The target is an (S)-ureidoglycine aminohydrolase cupin domain-containing protein from Microbacteriaceae.

Target sequence: MFPETFMADAASLTLSNTPVPAAQVVAGSPFTGSAVLGDWGGKELGVWQMTPGEMTDVEADELCVILSGSGMVHRQIGGETVQQPLVPGAVFALLDGEETLWVVTETVRKVYLA

Starting antibody Fv, with its heavy (HC) and light (LC) chains each numbered sequentially: VH: DVQLQESGPSLVKPSQTLSLTCSVTGDSEKPKLQSWIRKFPGNRLEYMGFVFFADLGRYNPSLKSRISITRDTSKNQYYLDLNSVTTEDTATYYCANINLGYWGQGTLVTVSA VL: DIVLTQSPATLSVTPGNSVSLSCRASQSLGDDLHWYQQKSHESPRLLIKYADELASGIPSRFSGSGSGTDFTLSINSVETEDFGMYFCQQHKQSIKTFGGGTKLEIK

A model of the two together, with the target as the first chain:
Amino acid sequence: MFPETFMADAASLTLSNTPVPAAQVVAGSPFTGSAVLGDWGGKELGVWQMTPGEMTDVEADELCVILSGSGMVHRQIGGETVQQPLVPGAVFALLDGEETLWVVTETVRKVYLA
Amino acid sequence: DVQLQESGPSLVKPSQTLSLTCSVTGDSEKPKLQSWIRKFPGNRLEYMGFVFFADLGRYNPSLKSRISITRDTSKNQYYLDLNSVTTEDTATYYCANINLGYWGQGTLVTVSA
Amino acid sequence: DIVLTQSPATLSVTPGNSVSLSCRASQSLGDDLHWYQQKSHESPRLLIKYADELASGIPSRFSGSGSGTDFTLSINSVETEDFGMYFCQQHKQSIKTFGGGTKLEIK
Repeated sequence: MFPETFMADAASLTLSNTPVPAAQVVAGSPFTGSAVLGDWGGKELGVWQMTPGEMTDVEADELCVILSGSGMVHRQIGGETVQQPLVPGAVFALLDGEETLWVVTETVRKVYLA
Repeated sequence: DVQLQESGPSLVKPSQTLSLTCSVTGDSEKPKLQSWIRKFPGNRLEYMGFVFFADLGRYNPSLKSRISITRDTSKNQYYLDLNSVTTEDTATYYCANINLGYWGQGTLVTVSA
Repeated sequence: DIVLTQSPATLSVTPGNSVSLSCRASQSLGDDLHWYQQKSHESPRLLIKYADELASGIPSRFSGSGSGTDFTLSINSVETEDFGMYFCQQHKQSIKTFGGGTKLEIK
């Protein structure tokens, strides 16, 4: 039996934005939005976006593919502060329990598997 | 809810390091963004900087390399160190979760010989 | 740096009357401006978030308006407990700045 396939235009999919909780906001008035596309191998496949602003987050294990926008995620990896660019075509993994600072200058949209 | 309490010396001599502690209790025991703000005589407020978990934070450029804001997650405490103080650093010092509107009561620190 | 200019510096009012306080920013903030009250011997108290959102526990006689560079805090029917200092604070940048304050005092 072949697995069911699904198709989406992740770049143009309409997402319902929600304000970033005040406890997580560093600057501006960023919003996030997401839509679940499906389940792949027991992991959630979805689309996510963040509008301009700065927020803190605590991550889970997640593979990210950046579709559009611009910004930076400040991370600590191996005891060192790392700046991960948020540019179209970036592919990276976030780690469970990792604390991050997201700095978005143009709305960032990503596909994620988590 | 969140309760914040500043502690430390009320008098510091010029050229010394001012060291203050912010103790946080209540719902904010998990890592959160914490700030230090000071109020000078004459009611001028200055945002000094912030820190959050994972040692990420930023400082007001006007304080340059004199300032350090750090945390101890096991004690849920945040620390302000301000080096090489002068009488111009005399102020009431507040710790705050400014985004949620929680402020400590403030502690007056006088810098005088 | 974003500079916030508050006016007037001092505002005298008889309780029961209404007042408006001004904050002008040196560059556009969108809606990223907060208002604080500070009474004598107290910590700052958040009144208004994001130009016009009333903070939790704040009486409805307080309201905020404006966007961009011009912002107003309004107090409808001032009560005796409202006297004190009022500050605006920009939230557009991670390093915040405050206005010089407006002192609201009894006439």

All structures and binding outcomes here are computed predictions, with no experimental measurements behind them.

## Step 1: LC position 96

Q: What does LC K96M do in CDR-L3?

A: It is predicted to be harmless, and the starting sequence remains the working design. LC Lys96 hydrogen-bonds to the backbone of target Val26, whereas methionine keeps no steady contact. New contacts elsewhere, including HC Leu33 with target Thr56, may offset the loss.

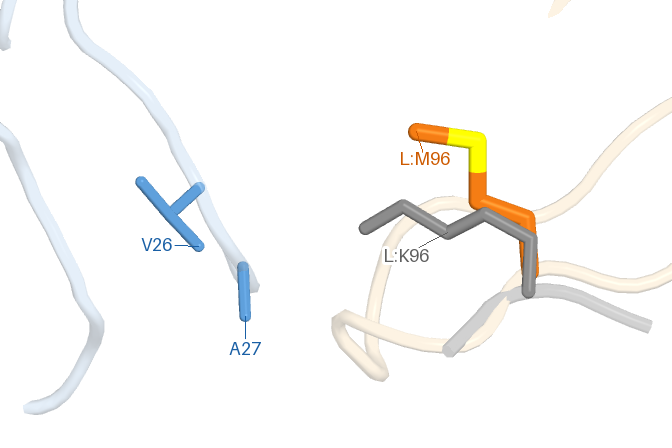
LC K96M near target Val26 and Ala27, with the old side chain gray, the new one orange and target residues blue. Throughout, dashed lines are the polar contacts of just the one model drawn; some don't hold up in repeat predictions, and the text doesn't count them.

## Step 2: HC position 53

Q: How does HC F53L fare in CDR-H2?

A: The modelled interface improves, and F53L enters the working design. Both side chains lie against target Glu99, but the smaller leucine may let the loop settle differently. HC Phe52 trades target Thr100 for Asp57 and Val58, and the HC Ala54 backbone gains a hydrogen bond to target Glu99.

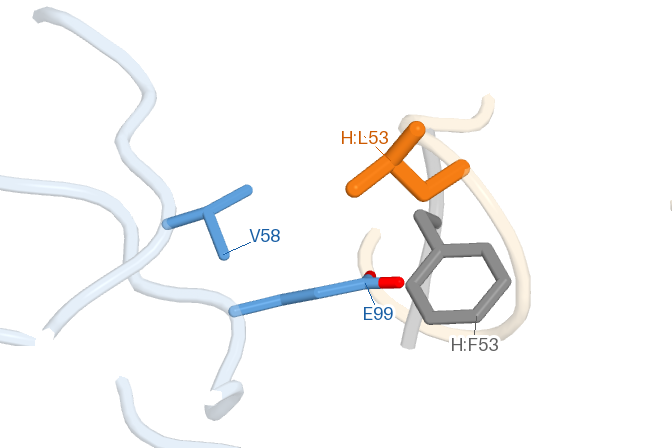
HC F53L with target Val58 and Glu99.

## Step 3: HC position 52

Q: What follows from HC F52H in CDR-H2?

A: Predicted affinity decreases, so HC Phe52 stays. Phenylalanine covers the target strand at Thr56, Asp57 and Val58, while histidine touches only Thr56 and Glu99. HC Leu56 also loses target Glu99 and Leu101. The smaller, more polar ring seems to support this loop arrangement less well.

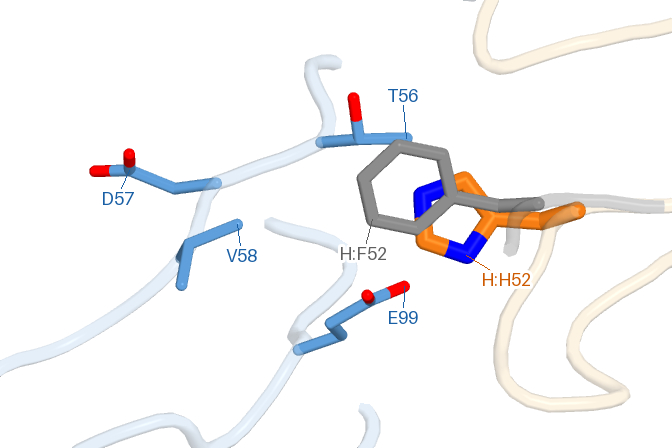
HC F52H with target Thr56, Asp57, Val58 and Glu99.

## Step 4: CDR-H2 and CDR-L3

Q: What happens with HC F52A/L56K and LC H91R?

A: Predicted affinity is about unchanged, and the working design stands. HC Ala52 has no steady contact, and HC Lys56 only grazes target Thr81, giving up leucine's contacts around Glu99. LC Arg91 retains just the backbone-to-backbone hydrogen bond with target Gly28. However, the pose shifts and HC Arg71 forms a salt bridge with target Glu99, which may compensate.

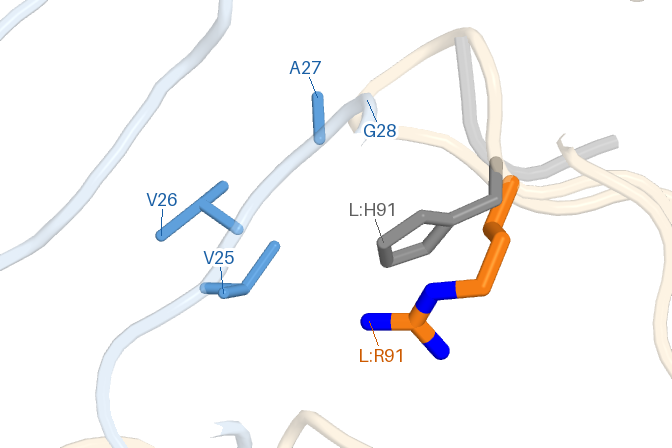
LC H91R beside target Val25 to Gly28.

## Step 5: CDR-H2 and CDR-H3

Q: How does the complex respond to HC F52Y/N99K/L100V?

A: The modelled interface deteriorates sharply, and the set is dropped. HC Tyr52 hydrogen-bonds to the target Asp57 backbone, and HC Lys99 bonds to the backbone of target Ala23 instead of Val25. The shorter HC Val100 loses leucine's contact with target Ala22, and CDR-H2 loses its backbone bonds to target Glu99. No single substitution can be blamed.

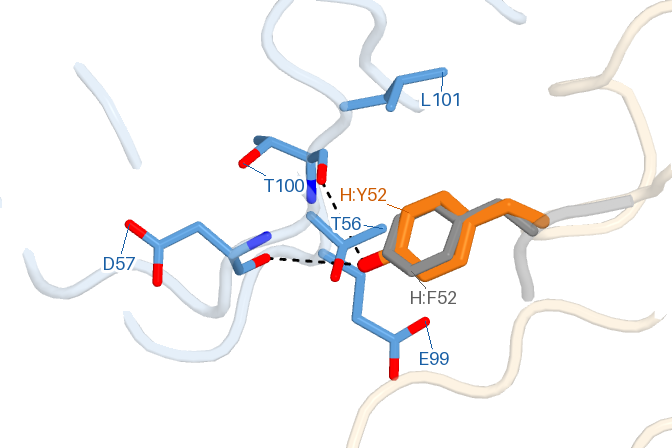
HC F52Y with target Thr56, Asp57 and Glu99 to Leu101, the old binder overlaid on the new pose.

## Step 6: CDR-H2 and CDR-L2

Q: What is the effect of HC F50Y/L56V with LC Y50F?

A: This variant is predicted to bind more weakly and is set aside. HC Tyr50 still meets target Val26, but HC Val56 exchanges Gln76 and Glu99 to Leu101 on the target for His74 alone. Lacking tyrosine's hydroxyl, LC Phe50 loses the hydrogen bond to the target Gly28 backbone. Either loss could matter.

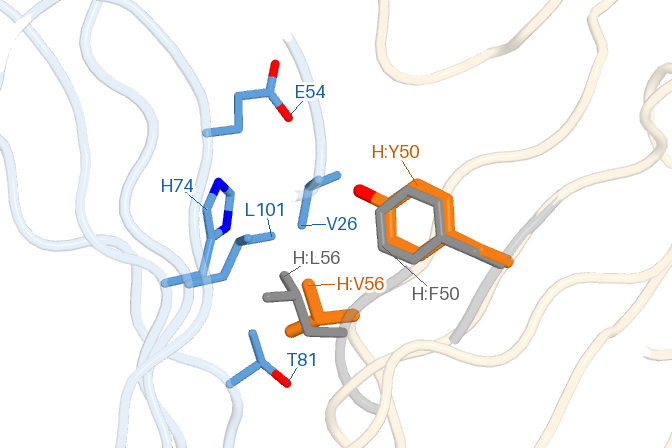
HC F50Y/L56V with target Val26, Glu54, His74, Thr81 and Leu101, the old binder overlaid on the new pose.

## Step 7: Along CDR-H2

Q: What comes of HC F50K/L53M/L56V?

A: The combination is predicted to destabilize the complex and is not kept. HC Lys50 preserves contact with target Val26 but brings a charge to that nonpolar side chain. HC Met53 adds target His74 and Gln76, while HC Val56 touches only Thr81. Valine may be too short here, though it is never tested alone.

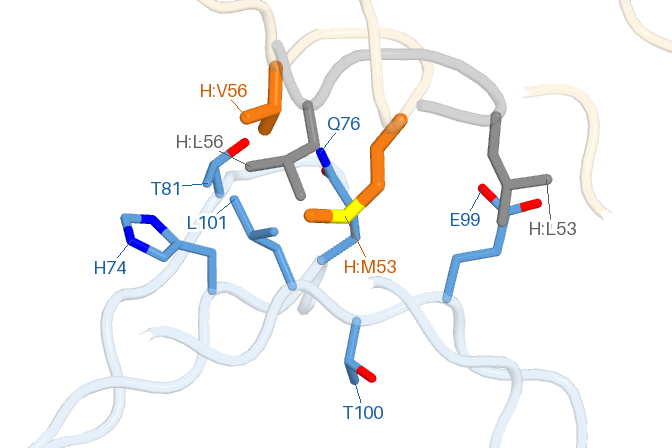
HC L53M/L56V with target His74, Gln76, Thr81 and Glu99 to Leu101, the old binder overlaid on the new pose.

## Step 8: HC position 33

Q: How does HC L33Q in CDR-H1 affect binding?

A: It is predicted to be harmful, so leucine remains. Glutamine gives up nonpolar contact with target Val26 for hydrogen bonds to the Ala23 and Val25 backbone, and HC Leu56 loses target Glu99. The new bonds probably fail to repay the lost packing and the cost of taking an amide out of water.

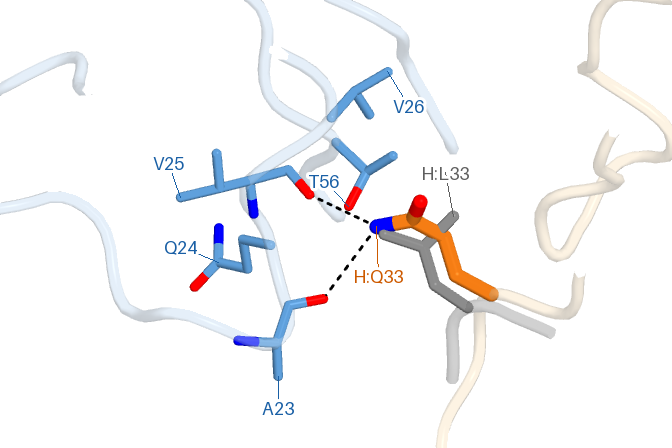
HC L33Q with target Ala23 to Val26 and Thr56.

## Step 9: HC position 55

Q: What does HC D55R change in CDR-H2?

A: Predicted affinity increases, and D55R joins the working design. Aspartate only brushes target Gln76 and Glu99, whereas the longer arginine rests against Gln76. CDR-H2 loses its backbone bonds to target Glu99, and no new salt bridge appears. Replacing a negative charge near that glutamate with a positive one may nevertheless help.

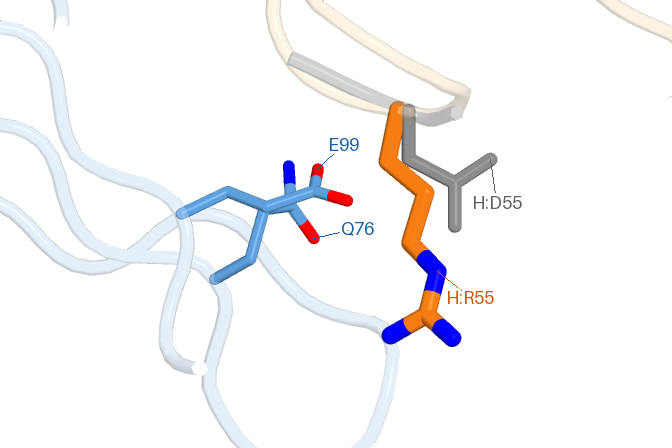
HC D55R with target Gln76 and Glu99.

## Step 10: LC position 30

Q: Does LC G30D in CDR-L1 alter the interface?

A: The modelled interface is essentially unchanged, and the substitution is not adopted. Neither glycine nor aspartate makes steady contact with the target, so the added charge probably faces solvent.

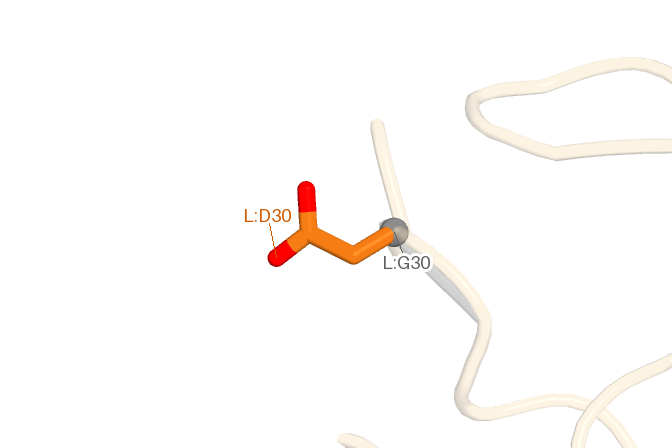
LC G30D, with no target residue close enough to draw.

## Step 11: CDR-H2, CDR-H3 and CDR-L3

Q: How do HC R58F/N99R and LC K92Y perform together?

A: Predicted affinity decreases, leaving the working design as it was. HC Phe58 lies against target His74 and Leu101 but cannot reproduce arginine's salt bridge to Glu54 or hydrogen bond to His74. HC Arg99 keeps the bond to the target Val25 backbone but loses Ala22, and LC position 92 stays peripheral. The lost salt bridge is a plausible, unisolated cause.

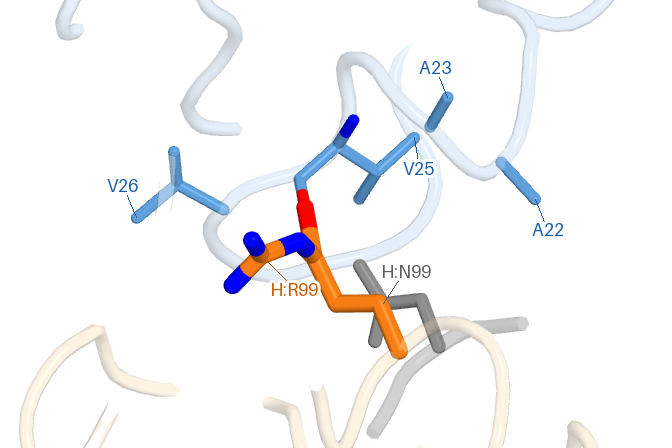
HC N99R with target Ala22, Ala23, Val25 and Val26.

## Step 12: HC positions 54 and 99, LC position 91

Q: What results from HC A54N/N99Q with LC H91A?

A: The variant is predicted to bind more tightly and becomes the working design. HC Asn54 hydrogen-bonds to target Glu99, which alanine scarcely reached. HC Gln99 loses target Ala22 but keeps the Val25 backbone bond. LC Ala91 sheds histidine's side-chain contacts while retaining the backbone-to-backbone bond with target Gly28. The new bond may contribute, but the credit belongs to the set.

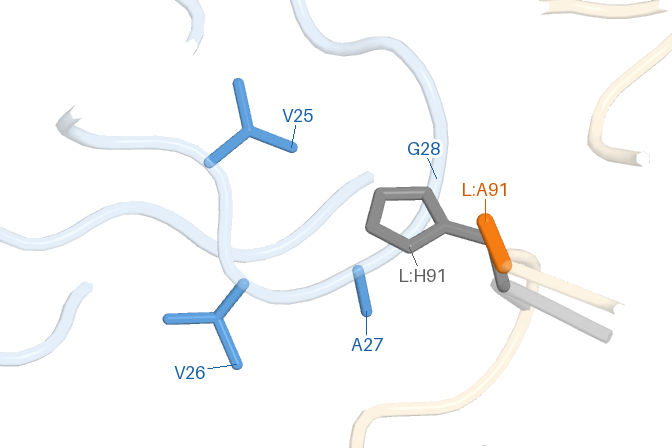
LC H91A beside target Val25 to Gly28.

## Step 13: CDR-H1, CDR-L1 and CDR-L3

Q: What do HC K32Q and LC D32N/Q93I do?

A: The modelled interface deteriorates greatly, and none is carried forward. Like aspartate, LC Asn32 touches target Gly28 and hydrogen-bonds to Ser29. LC position 93 remains marginal, HC position 32 loses a faint contact with target Val58, and HC Arg55 leaves target Gln76. These small changes do not explain so large a decline.

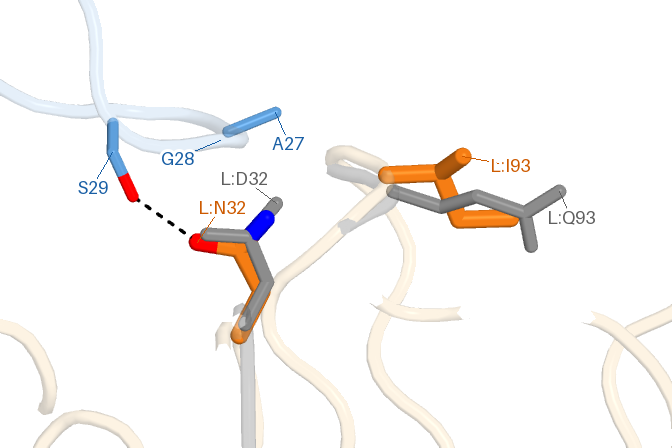
LC D32N/Q93I with target Ala27, Gly28 and Ser29.

## Step 14: HC position 54

Q: How does HC N54D play out in CDR-H2?

A: It is predicted to destabilize the complex, so asparagine stays. The hydrogen bond to target Glu99 gives way to a close approach of like charges, and HC Arg55 loses target Gln76. Since the side chains are similar in shape, repulsion and the lost hydrogen-bond donor are the likely causes.

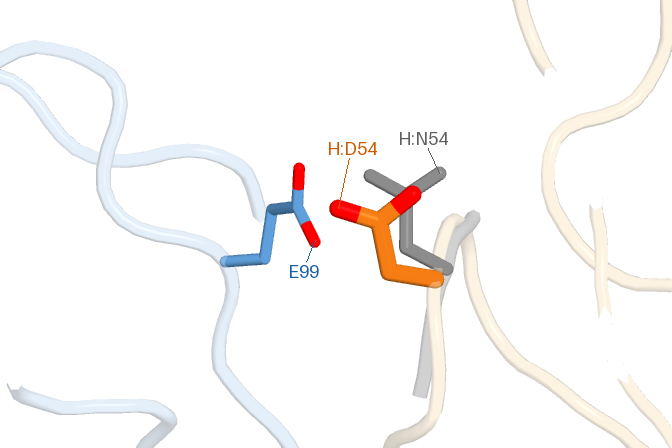
HC N54D with target Glu99.

## Step 15: CDR-H1 and the light chain

Q: What happens with HC L33I and LC G30D/K96L?

A: Much weaker binding is predicted, and the working design is retained. HC Ile33 meets target Gln24, Val26 and Thr56 just as leucine does, LC Asp30 makes no steady contact, and LC Leu96 loses the bond to the target Val26 backbone. G30D and losing that bond were each tolerated earlier, so the contacts leave the size of this drop unexplained.

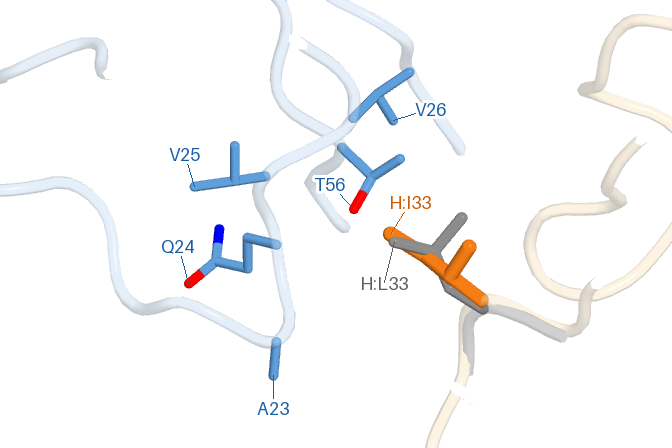
HC L33I with target Ala23 to Val26 and Thr56.

## What the predictions favor

The best design carries HC F53L/A54N/D55R/N99Q and LC H91A. Its interface is confidently modelled, and it is predicted to bind far more tightly than the start.

Final sequence: VH: DVQLQESGPSLVKPSQTLSLTCSVTGDSEKPKLQSWIRKFPGNRLEYMGFVFLNRLGRYNPSLKSRISITRDTSKNQYYLDLNSVTTEDTATYYCANIQLGYWGQGTLVTVSA VL: DIVLTQSPATLSVTPGNSVSLSCRASQSLGDDLHWYQQKSHESPRLLIKYADELASGIPSRFSGSGSGTDFTLSINSVETEDFGMYFCQQAKQSIKTFGGGTKLEIK

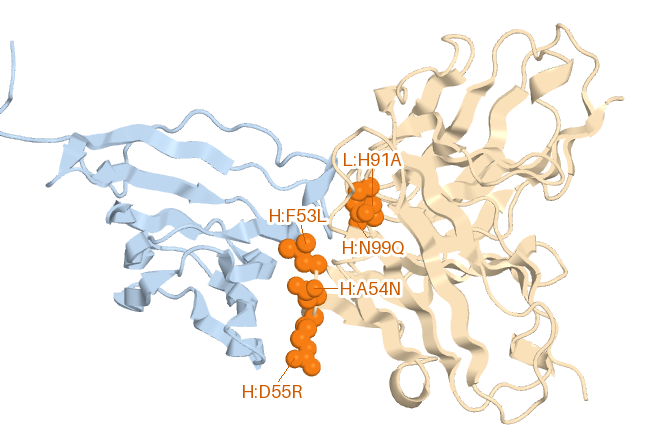
The final complex, with the target pale blue, the binder pale orange and side chains that differ from the start as orange spheres.

Along target Ala22 to Ser29, the predictions favor nonpolar packing combined with backbone hydrogen bonds. HC Leu100 covers Ala22 and Ala23, while HC Leu33 and Phe50 meet Val26. HC Gln99 and LC Tyr50, Ala91 and Lys96 bond to the target backbone, and LC Asp32 to target Ser29. LC position 91 can be small, and the LC Lys96 bond appears dispensable in the starting design.

On the target's strands, they favor HC Phe52 over Thr56 and Asp57, with leucines at HC 53 and 56 against Glu99. The acidic surface suits a neutral donor at HC 54 for target Glu99, arginine at HC 55 reaching Gln76 and the Gly79 backbone, and arginine at HC 58 pairing with Glu54.

The clearest things to avoid are acidic side chains near target Glu99, glutamine at HC 33 and histidine at HC 52. Shortening HC Leu56 or Leu100, or removing HC Arg58, is also disfavored, though only on evidence from combined substitutions.